Scientist: The target is a DinB family protein from a Chloroflexota bacterium.

Target sequence: MRSMVDHPSVRDRLAAAPAALASAAHAAPQEPPAPGEWTPTEIVRHLIAVEEEVWHRRLGQLQTEEHPRWRWVEPGQWLGAPGATLDDVLATYADLRASTLAILDDLGPDVWVRTGTHDTFGVLDVAGLMTVAADHDDEHLASLRR

Starting minibinder: LRERIRRSFTERLAKVRALYEEKSERYVEKKEELTEEEKEGLRERHAERREEREERLLGKYEAVLEEVEDEERFERAEAKLRRLAVAAAMGPPQ

Folding the sequences together gives this model.
Amino acid sequence: MRSMVDHPSVRDRLAAAPAALASAAHAAPQEPPAPGEWTPTEIVRHLIAVEEEVWHRRLGQLQTEEHPRWRWVEPGQWLGAPGATLDDVLATYADLRASTLAILDDLGPDVWVRTGTHDTFGVLDVAGLMTVAADHDDEHLASLRR
Amino acid sequence: LRERIRRSFTERLAKVRALYEEKSERYVEKKEELTEEEKEGLRERHAERREEREERLLGKYEAVLEEVEDEERFERAEAKLRRLAVAAAMGPPQ
Repeated sequence: MRSMVDHPSVRDRLAAAPAALASAAHAAPQEPPAPGEWTPTEIVRHLIAVEEEVWHRRLGQLQTEEHPRWRWVEPGQWLGAPGATLDDVLATYADLRASTLAILDDLGPDVWVRTGTHDTFGVLDVAGLMTVAADHDDEHLASLRR
Repeated sequence: LRERIRRSFTERLAKVRALYEEKSERYVEKKEELTEEEKEGLRERHAERREEREERLLGKYEAVLEEVEDEERFERAEAKLRRLAVAAAMGPPQ
């Protein structure tokens, strides 16, 4: 089997995302690219919403439910702290991601083998769920770097 | 073995496309402040981004295929494709 050392761990990807997002968001134009499109601040507000409504919620369900079932969800933007600057929302996102990592570090081995089922995409365990989170971060990083 | 993975990818791509199109339609419909011309422009940009995302998924699929040499690696490839499909479907239409 090829060694996992040749690829960053999911935890490493998750831990690196706040700094990568901050760099990409500051480098991007701050105006909407076109009518109806999101600014970098709004993209980060979306990532905050997804962290709370999807990643933290589903990790909690794996801790408390034997086999949670998940439906398709479409979080918008986090509505808290109206008027927050880009730096403010980046800091909020980094704090939430630190909480996610703390949750992962505290999970017992019994939780790591539990699974949930997404109605559309099938079975996910903790590693699978967190891989989705890291890939989702990468999609938004790509959008910011455009 | 490769044919099974190809069929699985085709089915997942179709699901991702359908979810993205539905998401795009709902997003545009909620933009009451936009003119119909601006809404049409937004739909066109969403379609272009969907195509770009599909191209990236195809590239990741080809990379996963290079790792498949036996049944055990097939299971990992399937799980990886499933995760990619979920991630691609979850973002905003942008």

Colleague: All structures and binding outcomes here are computed, and none is measured.

Scientist: The first trial makes binder edits K23→H in helix 1, M90→L in helix 3 and G91→A just beyond it. On the target, K23 touches E74, M90 meets W55 and W72, and G91 grazes nearby histidines. Would the complex be more or less stable?

Colleague: About equally stable in the prediction, so the starting design remains our template. H23 adds target W72, and A91 settles against H140. L90 trades target W72 for H136, with backbone hydrogen bonds to H46 and H136. Gains and losses may cancel.

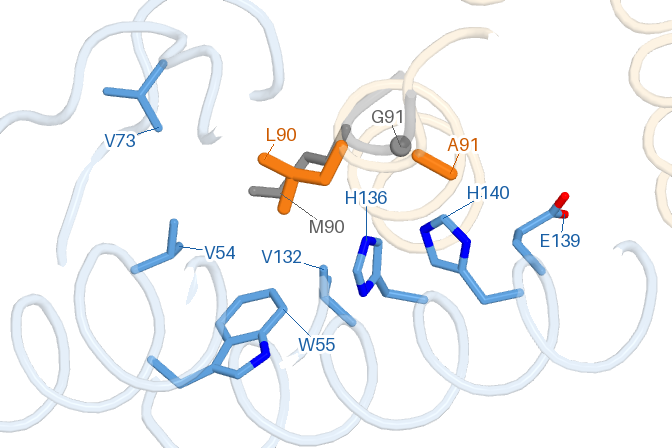
M90→L and G91→A near target W55, H136 and H140, with old side chains gray, new ones orange and target residues blue. Throughout, dashed lines are the polar contacts of just the one model drawn; the text follows the consensus of the predictions, so the two can differ.

Scientist: Binder R49, in helix 2, pairs with target E37; A87, in helix 3, touches target V132 and D135; terminal Q94 hydrogen-bonds to target W38. What happens with R49→S, A87→R and Q94→N?

Colleague: Predicted binding weakens, and no reliable pose emerges. A lost salt bridge or crowding by arginine could contribute.

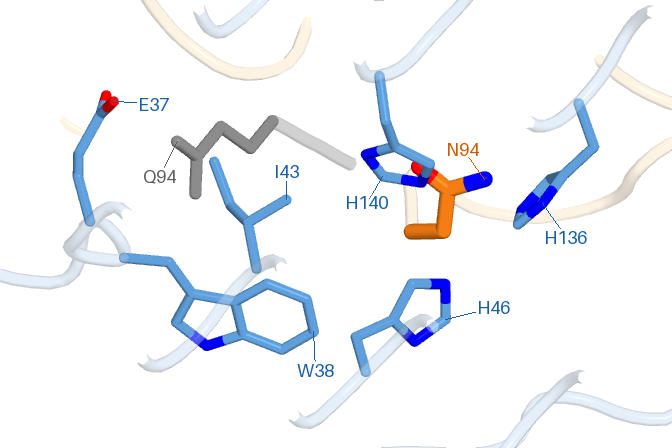
Q94→N laid onto the template's pose, near target E37, W38 and I43.

Scientist: What's the verdict on I5→L, at a helix 1 position without lasting target contact?

Colleague: Neutral, as modelled. Leucine makes no lasting contact either. Binder E52 gains a salt bridge to target R146, without evident benefit.

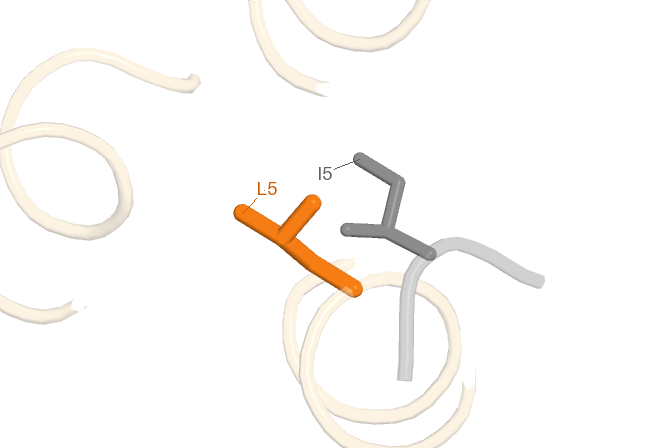
I5→L, with no target residue close enough to draw.

Scientist: Binder K23 touches target E74, E38 in helix 2 touches target P35, and A89 in helix 3 meets target W72 and F121. Do K23→Y, E38→K and A89→L compromise recognition?

Colleague: Yes, predicted recognition suffers badly, leaving no dependable pose. Leucine may crowd the aromatic rings, though any of these edits could be responsible.

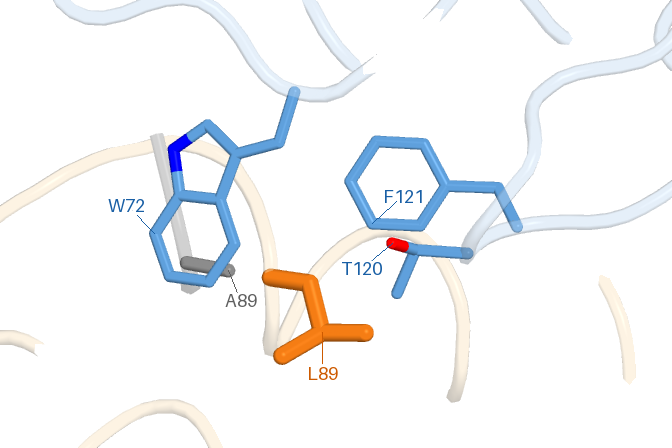
A89→L beside target W72, T120 and F121.

Scientist: In helix 2, binder L42 lies against target G36 and E37. True or false: L42→F weakens binding.

Colleague: False; predicted binding barely shifts. Phenylalanine covers the same loop residues, so its ring apparently adds little.

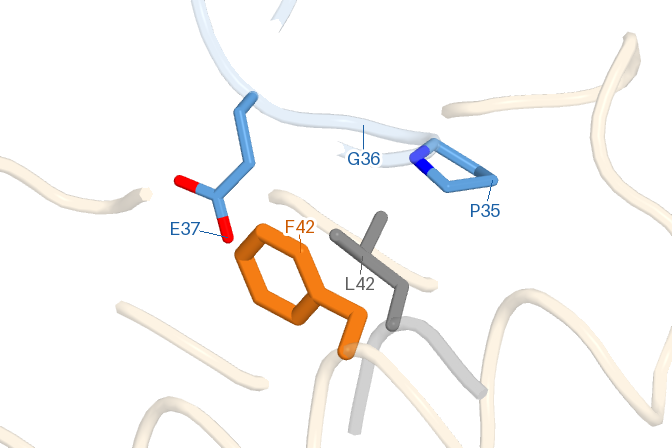
L42→F beside target P35, G36 and E37.

Scientist: Binder V86, in helix 3, contacts target F121 and V132. Is V86→T likely to strengthen binding?

Colleague: No, it's predicted to be neutral. Threonine keeps both contacts, probably because its branched shape resembles valine's.

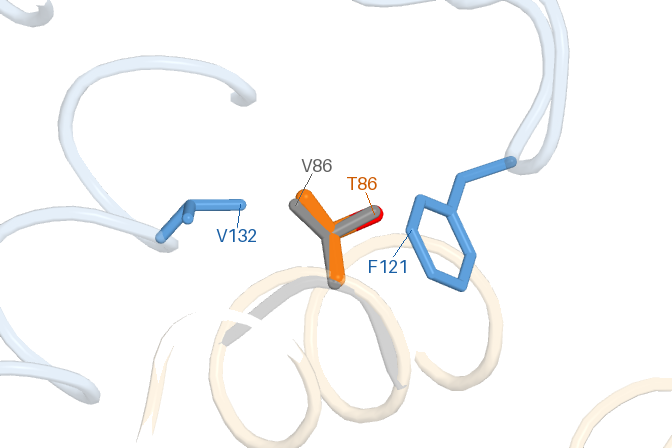
V86→T beside target F121 and V132.

Scientist: Binder E52, in helix 2, has no steady partner, while A87 touches target V132 and D135, and M90 meets target W55 and W72. With E52→W, A87→R and M90→E, would the complex be more or less stable?

Colleague: Less stable, by prediction, with an uncertain pose. Burying charges near hydrophobic residues may be costly, but no edit is isolated.

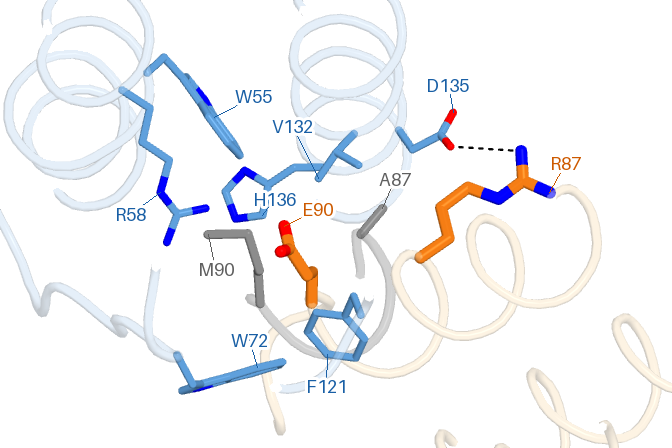
M90→E and A87→R near target W55, W72, V132 and D135.

Scientist: What happens with K23→R, R73→G and M90→F? Binder K23 touches target E74, M90 meets those tryptophans, and R73 in helix 3 has no steady contact.

Colleague: Predicted binding is roughly unchanged. R23 forms a salt bridge with target E74 and reaches W72. F90 keeps target W55, swaps W72 for V132, and makes a backbone hydrogen bond to H136. Both seem tolerated in this combination.

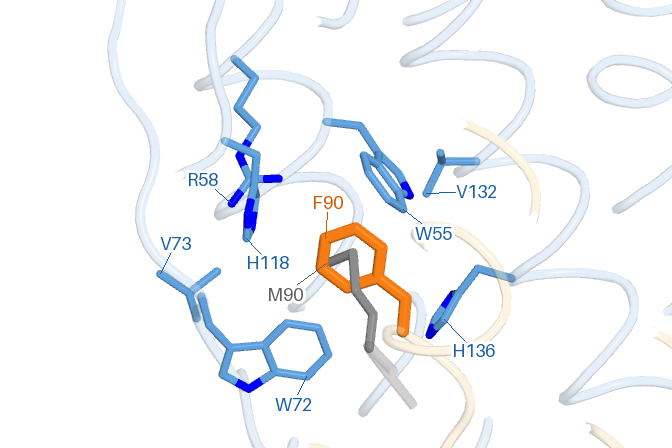
M90→F among target W55, W72, V132 and H136.

Scientist: Binder Y27, in helix 1, hydrogen-bonds to target G36 and W38. R45, in helix 2, bonds to target P35 and E37, and Q94 to target W38. What's the verdict on Y27→S, R45→N and Q94→L?

Colleague: Unfavourable, with weaker predicted binding and no trustworthy pose. Together they plausibly loosen the polar grip on this target loop.

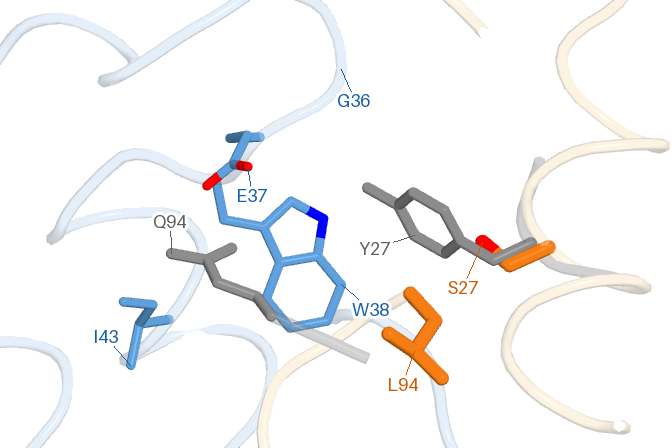
Q94→L and Y27→S laid onto the template's pose, near target G36, E37 and W38.

Scientist: Does K23→L alone, replacing the lysine against target E74, compromise recognition?

Colleague: Yes, predicted recognition is compromised, and the binder's placement becomes uncertain. Leucine offers a carboxylate neither charge nor hydrogen bonding, a likely disadvantage.

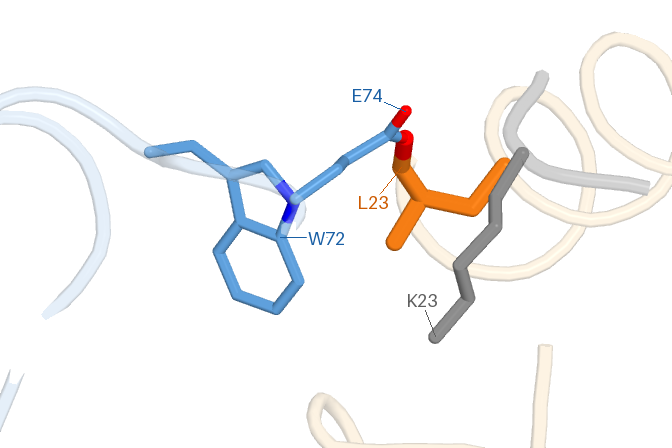
K23→L beside target W72 and E74.

Scientist: Binder R7, in helix 1, lacks steady contact; V86 touches target F121 and V132; G91 skims the target's histidines. True or false: R7→E, V86→L and G91→A together weaken binding.

Colleague: False, predicted binding strengthens, and this becomes the template. L86 additionally reaches target W72 and H118, A91 meets target H140, and binder Q94 bonds backbone to backbone with target W38. Fuller packing may explain it, though no single edit can take the credit.

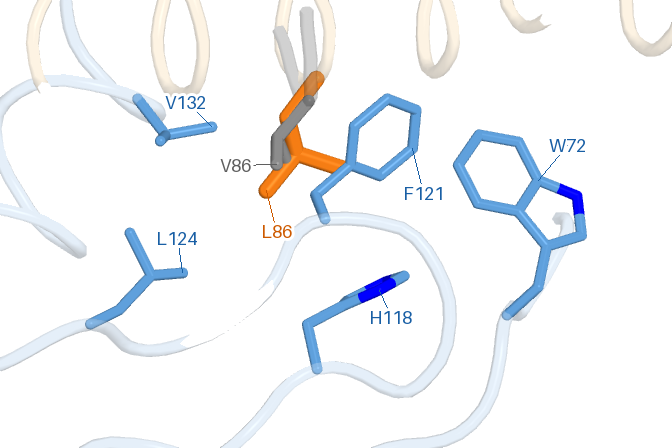
V86→L among target W72, H118, F121 and V132.

Scientist: In this template, binder E52 forms a salt bridge with target R146. Is E52→L likely to strengthen binding?

Colleague: No, it's predicted to weaken it. Leucine finds no steady partner, and binder A87 and A91 lose their histidine contacts. The charge pair may help seat the binder.

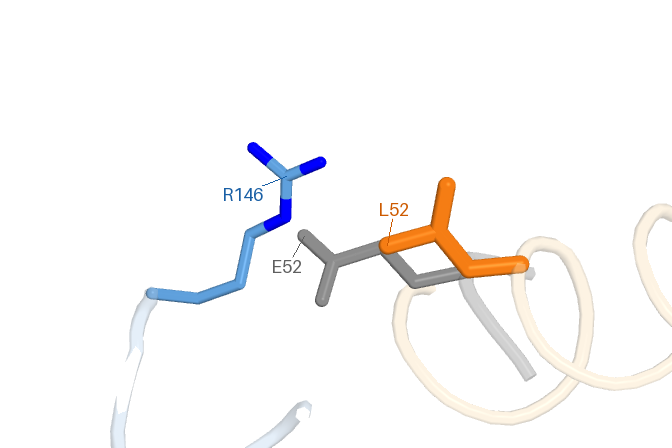
E52→L near target R146.

Scientist: Binder R45 pairs with target E37. In helix 3, A85 touches target F121, and A87 meets target D135 and H136. Would R45→H, A85→L and A87→L make the complex more or less stable?

Colleague: Much less stable, as computed, with no convincing pose. Every variant enlarging A87 has fared worse, suggesting limited room, but each carried other edits.

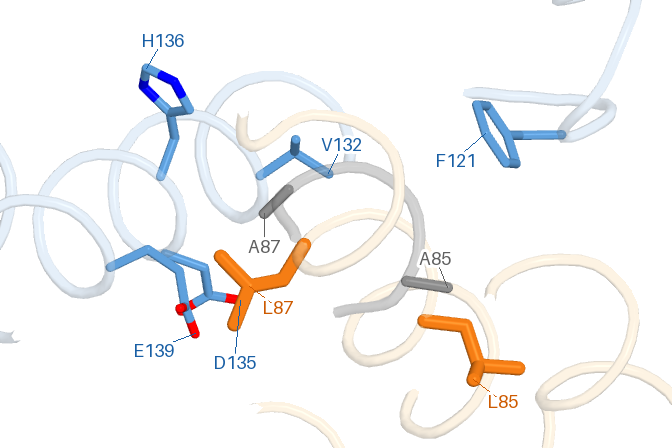
A87→L and A85→L near target F121, D135 and H136.

Scientist: What happens with L42→M, where binder leucine rests on target G36 and E37?

Colleague: Predicted binding gets weaker. Methionine keeps G36 but loses E37, and some contacts at the binder's tail disappear. Leucine and phenylalanine both cover E37, which may matter.

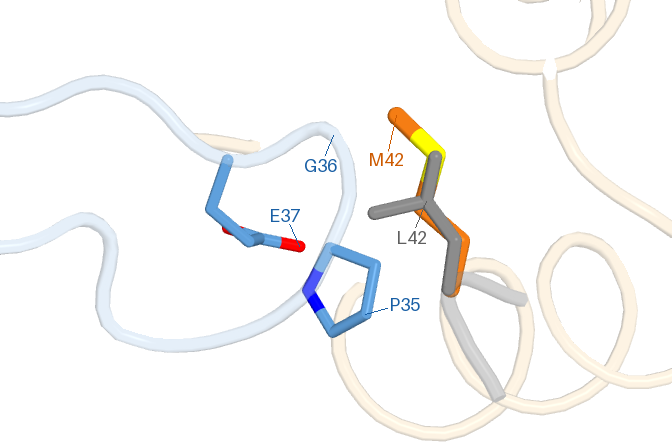
L42→M beside target P35, G36 and E37.

Scientist: Binder K23 still lies against target E74. What's the verdict on K23→H alone?

Colleague: Very favourable: predicted binding improves greatly, giving a new template. H23 touches target E74 and P75, binder P92 also reaches P75, and binder M90 gains target H46 and V50. The compact, polar ring may seat this loop better. The earlier combination containing H23 was neutral, so context seems important.

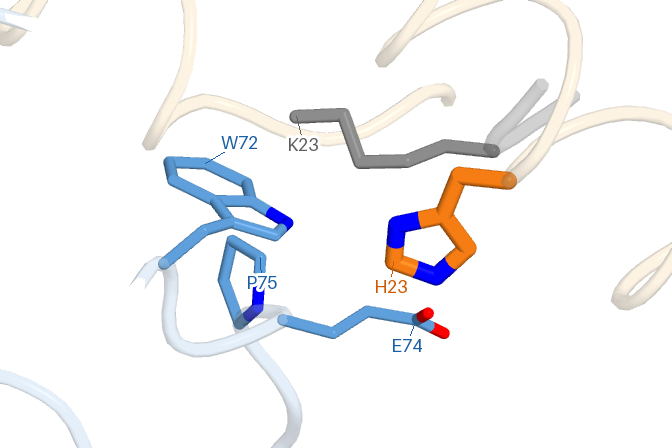
K23→H beside target W72, E74 and P75.

Scientist: Binder E38 touches target P35, E52 pairs with target R146, and A88 in helix 3 grazes target E139. Do E38→A, E52→R and A88→P compromise recognition?

Colleague: Yes, severely in the prediction, and the pose is unresolved. Arginine could repel R146 and proline could distort the helix, but their effects can't be separated.

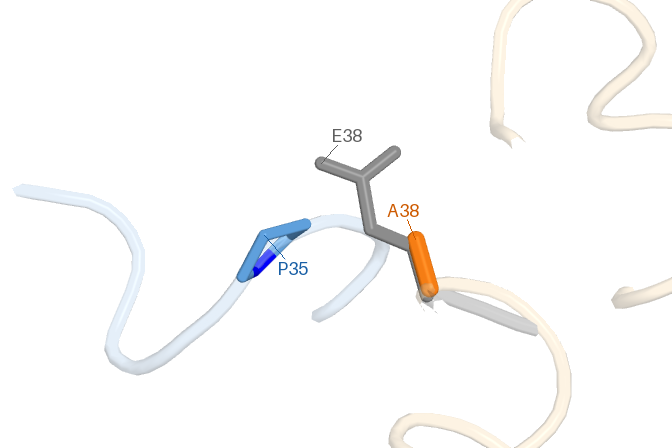
E38→A laid onto the template's pose, near target P35.

Scientist: Binder E52 pairs with target R146. In helix 3, L84 touches target D135, and L86 meets target H118, F121 and V132. True or false: E52→D, L84→I and L86→M weaken binding.

Colleague: True, predicted binding is far weaker. D52 loses the bridge and I84 only brushes D135, although M86 adds target L124. Shorter reach at 52 and altered branching at 84 are possible causes.

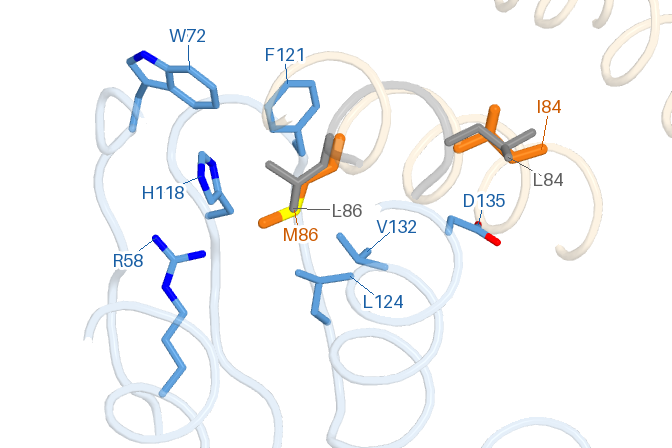
L86→M and L84→I near target H118, F121, L124, V132 and D135.

Scientist: Binder R53, in helix 2, now only skims target E139. Is R53→T likely to strengthen binding?

Colleague: No, it's predicted to weaken it greatly. T53 has no steady contact, and packing on target V50, V132 and A142 diminishes elsewhere. So faint an original contact hardly explains the drop; lost positive charge or threonine's poor fit in helices might.

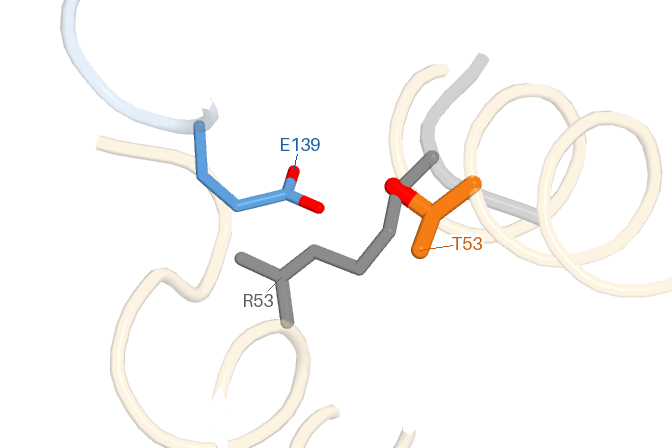
R53→T near target E139.

Scientist: Binder R12, in helix 1, grazes target T120 and F121. With R12→L, would the complex be more or less stable?

Colleague: More stable, as modelled, so this becomes the template. Binder L12 and V16 both settle against F121, probably giving that ring a better hydrophobic cover.

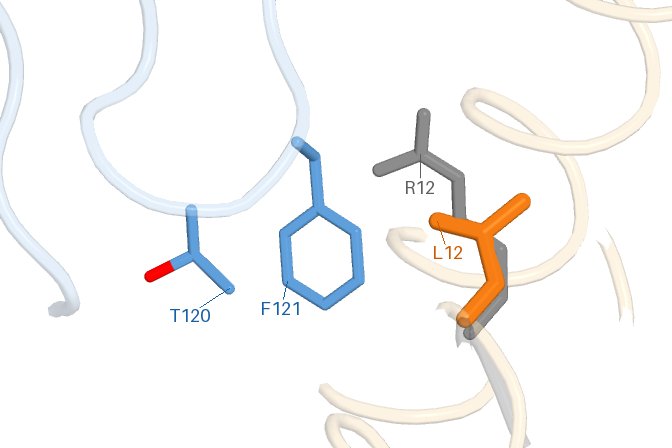
R12→L beside target T120 and F121.

Scientist: Which design comes out best overall?

Colleague: The one carrying R7→E, R12→L, K23→H, V86→L and G91→A. Its predicted binding is far better than the start's, with a confidently modelled interface.

Final sequence: LRERIRESFTELLAKVRALYEEHSERYVEKKEELTEEEKEGLRERHAERREEREERLLGKYEAVLEEVEDEERFERAEAKLRRLALAAAMAPPQ

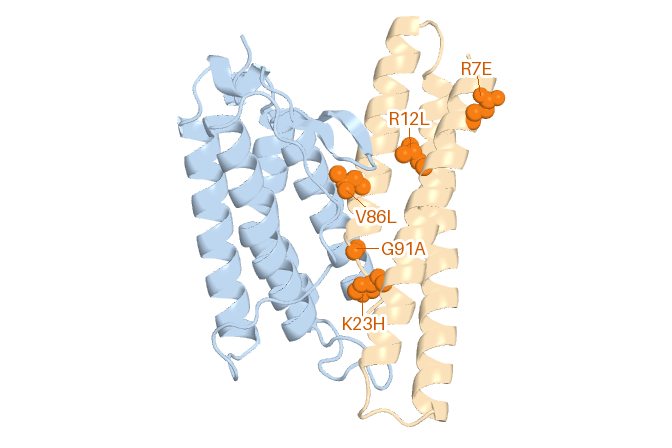
The final complex, with the target pale blue, the binder pale orange and changed side chains as orange spheres.

Scientist: What does this target want from a binder?

Colleague: The predictions favour hydrophobic packing around target F121, W72, V132 and W55, supplied by binder L12, V16, L19, L86 and M90. Alanines at binder 85, 87, 89 and 91 appear to suit the close approach, and histidine at 23 suits target E74 and P75.

Binder Y27, L42 and Q94 hold the target loop from G36 to W38 through hydrogen bonds and packing. Complementary charges complete the interface: binder R45 and R49 with target E37, binder R56 and K60 with target E139, and binder E52 with target R146.

The predictions argue against leucine at binder 23 or 52, methionine at 42 and threonine at 53. Less certainly, since those edits came in groups, they discourage bulk at 85, 87 or 89, charge at 90 and proline within helix 3.